Redesigning a minibinder against a head-tail adaptor protein

The target was a head-tail adaptor protein: MVKQYPYILKLFQEAEATFNQATAEWEGGEAKWVTISYCRDEINGGGSKITKTDGEAYVYSAVVYAPKHCPSINTGAKIQVWNGNVLRLEATVQRFAKEQLHTRIWV

The starting design was a 65-residue minibinder: GALEELERDYRQDMREFLAFAREKLDNPEPGQTPAQTRIVRRIQAKAAREIYEDYLRKRAEILAA

Predicted complex (target, then binder):
Amino acid sequence: MVKQYPYILKLFQEAEATFNQATAEWEGGEAKWVTISYCRDEINGGGSKITKTDGEAYVYSAVVYAPKHCPSINTGAKIQVWNGNVLRLEATVQRFAKEQLHTRIWV
Amino acid sequence: GALEELERDYRQDMREFLAFAREKLDNPEPGQTPAQTRIVRRIQAKAAREIYEDYLRKRAEILAA
């Protein structure tokens, strides 16, 4: 049986710096790629368009499908799709939608 | 009815999410620091809140119909 979401979706996450009273130092502020969901990416072979959040038409490069429980991702966020240790896709999110059966992310 | 179906969908979504979340906490990436674990937990908490809030929104729509 073919897995519906065989790949890993990572989100580029910037941490807010916090002040540590014990050390008297600012901590955090480090960026990292965080696994947020399983997924599957598909290339836009047909040249389909979407309407971006600013109303502008955009010919998207790929769609990333994820389960409905994938957390919301802001437009402009950076994501990666991994197959094991192989990077399949790194892109900026153009549109995000939680739909009845899955989540779709256009890049 | 519609409300019963919504409740079933919510329970399934949350169950699937919690299984995913537990697996990621039990199996952190190699070299993951405590600070990075806190980021993971924060994102997981946000996702759980979104599932619950989506359920509440849909429930309110059904009850208003």

All structures here, and all gains, losses and neutral effects, were computed rather than measured.

The first trial, E16K in the binder's first helix, was predicted to bind far worse than the starting design. The glutamate had only grazed target H69, yet the lysine variant had no reliable docked position. So light a contact does not explain the loss, though a positive charge may be unwelcome near target K68 and H69.

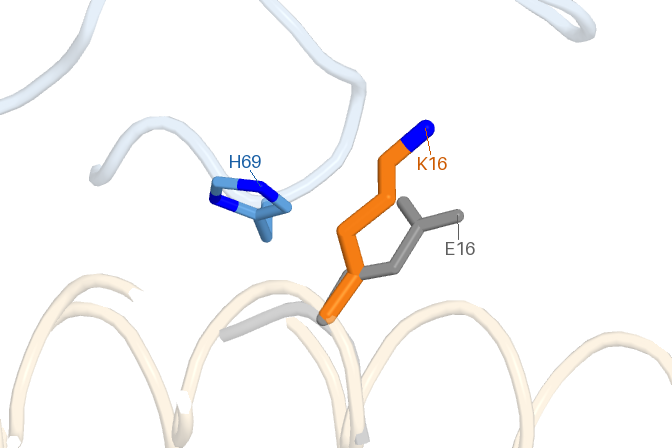
E16K overlaid on the earlier pose beside target H69, with the old side chain gray, the new one orange and target residues blue. Only one of the repeated predictions is pictured each time, with dashes for its possible hydrogen bonds; the text goes by what most predictions agree on, which may be fewer bonds.

I39D and A47F, both in the second helix, were together predicted to be strongly deleterious. Binder I39 had rested against target Q13 and A15, and A47 against target P71, but the variant could not be placed with confidence. Either a charge in a packing position or a bulky ring replacing a methyl group could have been responsible.

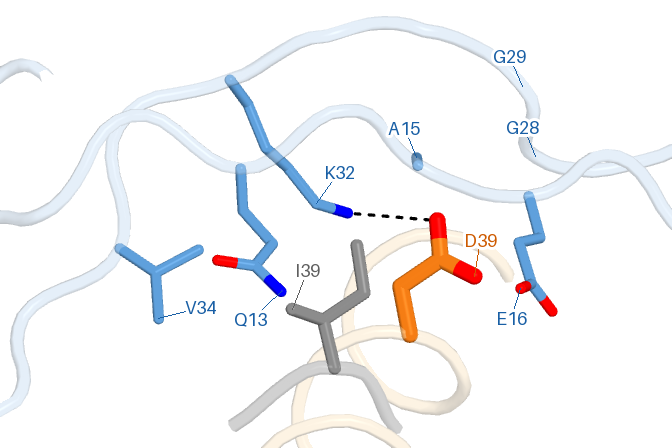
I39D with target residues including Q13, A15, K32 and V34.

Pairing D13Y with E23G in the first helix was also predicted to be very damaging. The substitutions removed the side chains that formed a salt bridge to target K68 and a hydrogen bond to target Y38, respectively, and no convincing complex emerged. Glycine may also have loosened the helix.

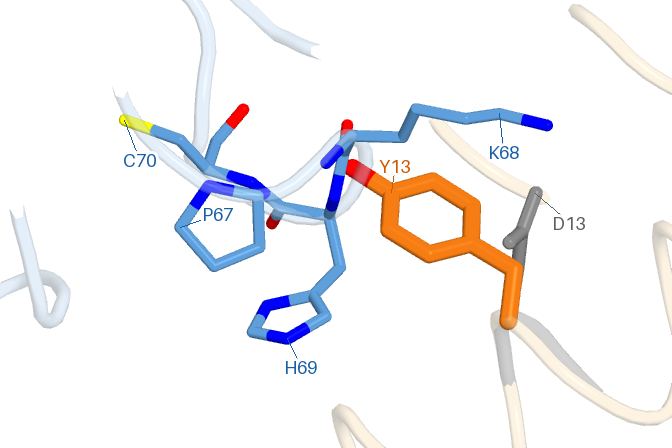
D13Y overlaid on the earlier pose, near target P67, K68, H69 and C70.

D13E was predicted to be neutral. The longer acid kept the salt bridge to target K68 and also packed against that lysine, while binder I43 picked up target P71. Keeping the charge probably made the change tolerable, but the starting design remained the parent sequence.

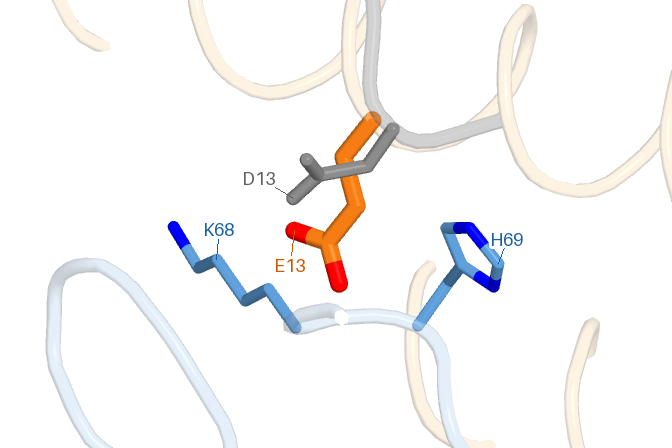
D13E beside target K68 and H69.

With F17L, in the first helix, the design was predicted to bind better. Leucine lay against target H69, as phenylalanine had. Binder D13 gained packing against target K68 and I43 against P71, while I39 lost target A15. The smaller hydrophobic side chain may have let its neighbours settle more comfortably. F17L entered the parent sequence.

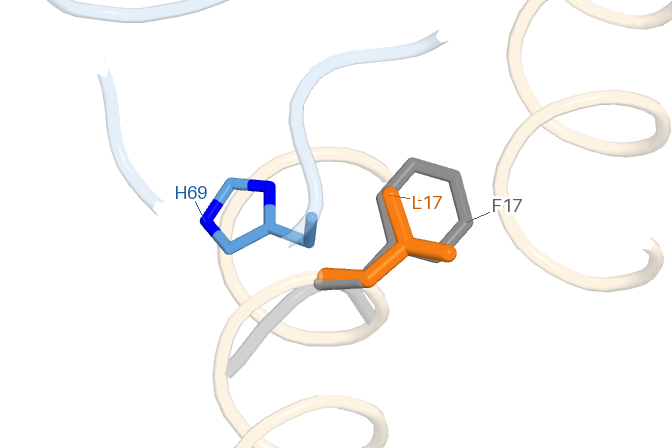
F17L beside target H69.

The next trial combined F20H in the first helix, E29N in the connecting loop and E50D in the second helix, and was predicted to bind much worse. Binder F20 had covered target I36, S37 and Y38. E29 had made a salt bridge to target K10 and a hydrogen bond to T35, while E50 had engaged target S72 and K98. The variant gave no trustworthy pose, and the cost could not be divided among the more polar ring, the lost charge and the shortened acid.

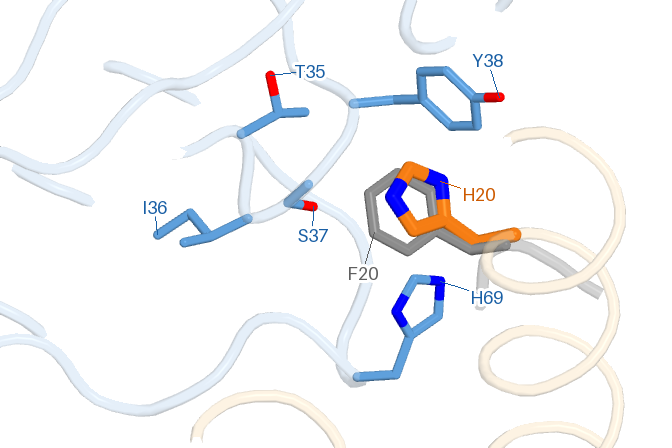
F20H overlaid on the earlier pose, with target T35 to Y38 and H69.

D13E returned alongside Q44Y in the second helix, and the pair was predicted to be beneficial. Binder E13 now formed salt bridges to target K98 as well as K68, and added packing against H69. Where glutamine had made no lasting contact, Y44 hydrogen-bonded to the backbone of target T35. Binder K24 gained a hydrogen bond to target Y38, although some contacts with target V34 and S72 disappeared. The earlier neutral D13E hints that tyrosine mattered, but that test used a different parent sequence. Both substitutions were carried forward.

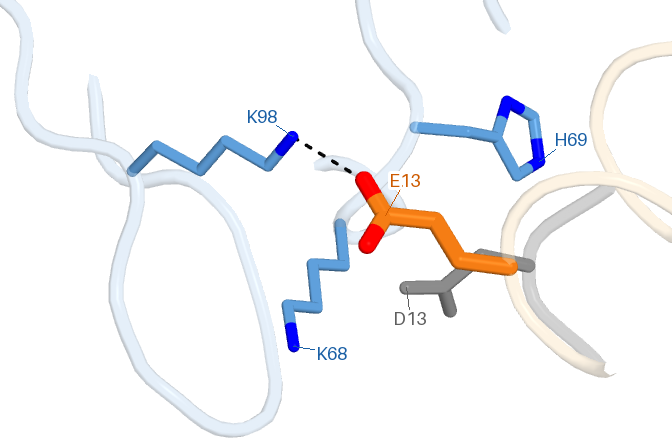
D13E with target K68, H69 and K98.

L17T was predicted to be highly deleterious. Leucine had packed against target H69, whereas the threonine variant had no dependable binding mode. Threonine is shorter, more polar and less suited to a helix, so it probably could not supply the hydrophobic surface that leucine and phenylalanine offered.

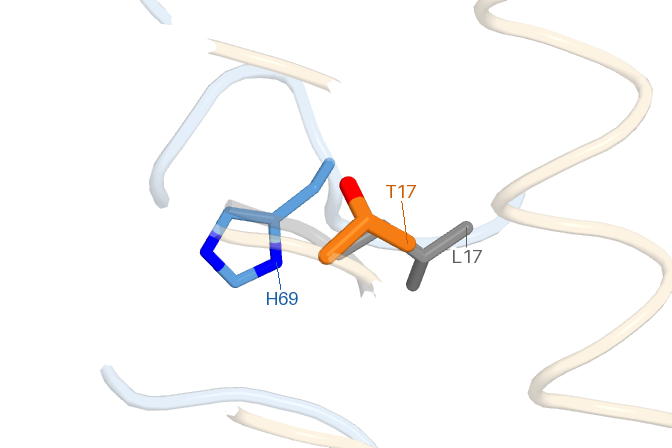
L17T beside target H69.

In the binder's loop, G31D was predicted to be tolerated, with essentially no change. Neither glycine nor aspartate made a persistent contact with the target, which probably explains the indifference. The parent sequence kept its glycine.

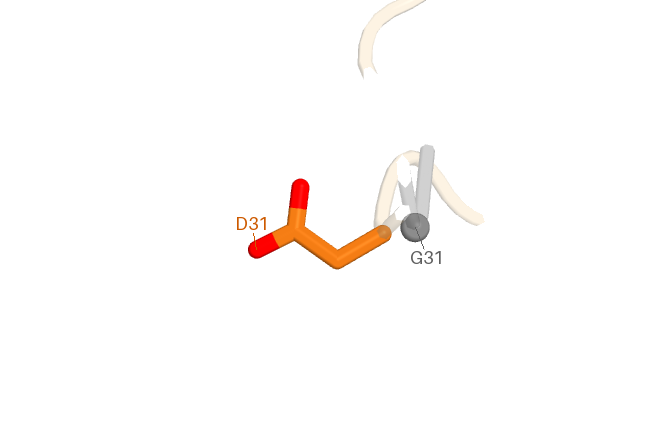
G31D, with no target residue close enough to be drawn.

The E16T variant was predicted to bind worse. Threonine brushed target H69 just as glutamate had, so the contacts offered no explanation. Read alongside E16K, the result suggests that the binder benefits from a negative charge here, though weaker helix formation by threonine could also have contributed.

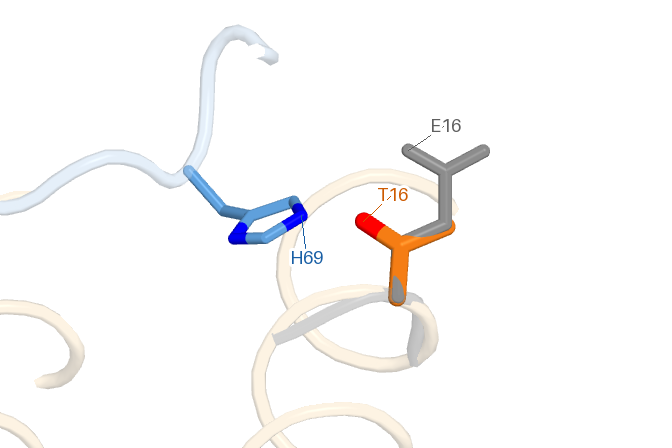
E16T beside target H69.

D26E in the first helix, with Q36V and V40K in the second, was predicted to be advantageous. Binder position 26 had no stable target contact before or after. V36 kept the glutamine's packing against target K32 but not V34, and K40 lay against target V34 as valine had, presumably using the hydrocarbon part of its side chain. Binder I39 gained target K32 and R42 gained a hydrogen bond to target Q13, while E29 lost its salt bridge to target K10. No substitution could be credited individually, and all three joined the parent sequence.

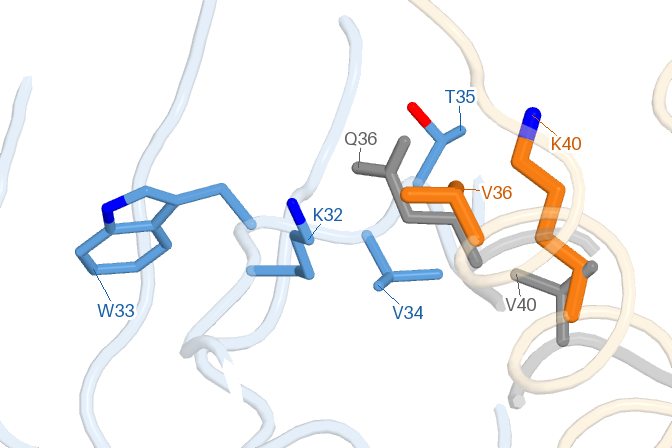
Q36V and V40K with target K32, W33, V34 and T35.

For E16N, L17E and Y44R together, the prediction was much worse binding, with no credible complex. The trial removed the acid at binder position 16, put a charge where leucine had packed on target H69, and replaced the tyrosine that bonded to the backbone of target T35. The changes at 16 and 17 echoed earlier losses, but any of the three could have contributed.

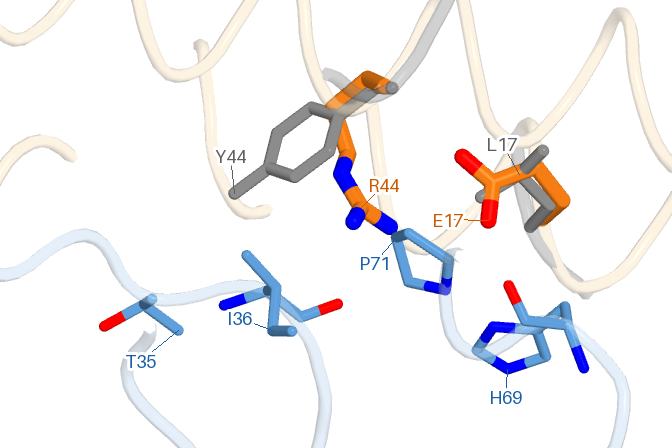
Y44R and L17E overlaid on the earlier pose, with target T35, I36, H69 and P71.

F20W was predicted to be severely damaging. Tryptophan still covered target I36, S37 and Y38, but it touched T35 and gave up the contact that phenylalanine by now made with H69. Binder E16 gained packing on target H69, while K24 lost hold of target Y38 and R42 lost its hydrogen bond to Q13. The larger ring seems to have fitted poorly and disturbed other parts of the interface.

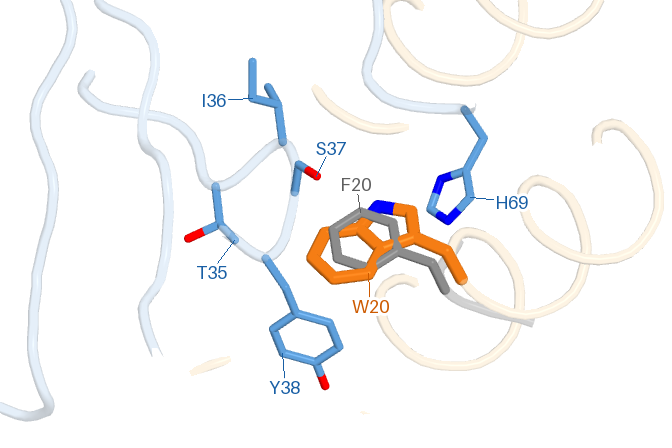
F20W with target T35 to Y38 and H69.

A trial of F20Y, V36A and R42I was likewise predicted to bind far worse, and its placement was uncertain. It added a hydroxyl to the binder's closely packed ring and trimmed the side chain resting on target K32. It also removed the second-helix arginine that had hydrogen-bonded to target Q13 and formed a salt bridge with the target's own E16. Their separate effects remained unknown.

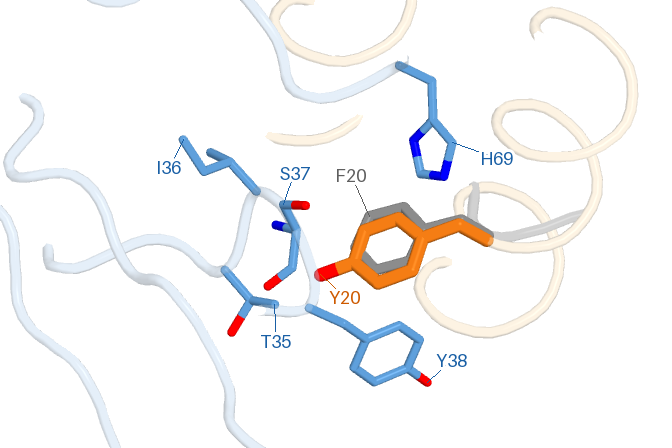
F20Y overlaid on the earlier pose, with target T35 to Y38 and H69.

E29V with I51V was predicted to be strongly deleterious, and no reliable pose was found. Valine in the binder's loop could not reproduce the glutamate's hydrogen bond to target T35, and valine in the second helix may have been too short to reach target H69 as isoleucine had.

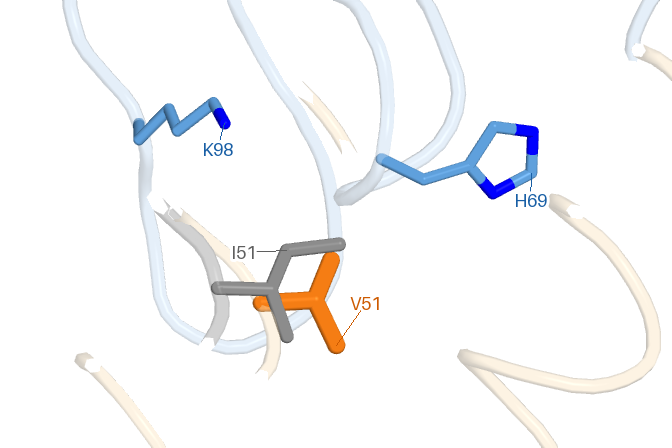
I51V with target H69 and K98.

F20M was predicted to bind much worse. Methionine retained target S37, Y38 and H69 but lost I36. Binder Y44 and E50 lost their hydrogen bonds to the target backbone, and I39 lost target K32. New contacts from binder E16 to target H69 and V36 to target V34 did not compensate. As with the other replacements here, the side chain probably failed to match phenylalanine's flat, nonpolar shape.

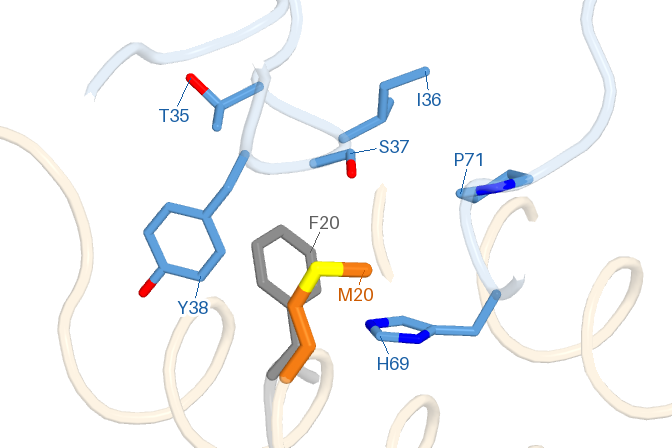
F20M with target T35 to Y38, H69 and P71.

The best design overall carried D13E, F17L, D26E, Q36V, V40K and Q44Y. It had a confidently modelled interface and was predicted to bind far better than the starting design.

Its sequence was: GALEELERDYRQEMRELLAFAREKLENPEPGQTPAVTRIKRRIYAKAAREIYEDYLRKRAEILAA

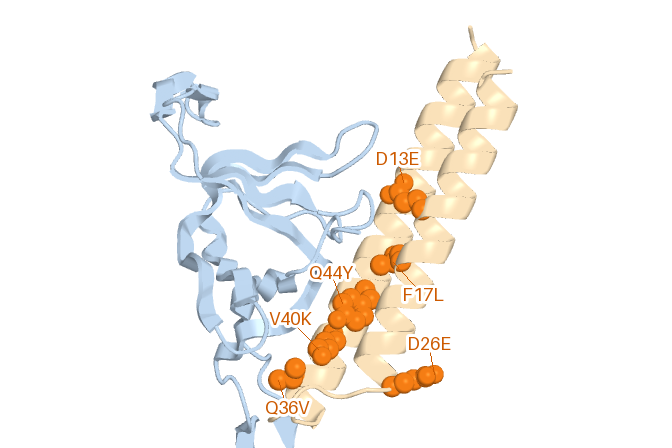
The final complex, with the target pale blue, the binder pale orange and the side chains that differ from the start as orange spheres.

For this target, the predictions favor closely fitted hydrophobic side chains on the I36 to Y38 strand and the loop around H69 and P71. The clearest preferences were for phenylalanine at binder position 20 and leucine at 17. Binder I39, I43, A47 and I51 extended that packing, with V36 and K40 lying on target K32 and V34, although none of these was tested alone.

Around this core, the predictions favor an acid at binder position 13 facing target K68 and K98, and glutamate at 16 despite its slight contact. The modelled polar anchors were binder K24 to target Y38, E29 and Y44 to T35, R42 to Q13 and E16, and E50 to S72, though their individual worth was not established. The changes to avoid, by these predictions, are a larger or more flexible side chain at binder position 20, a small polar one at 17 and loss of the acid at 16.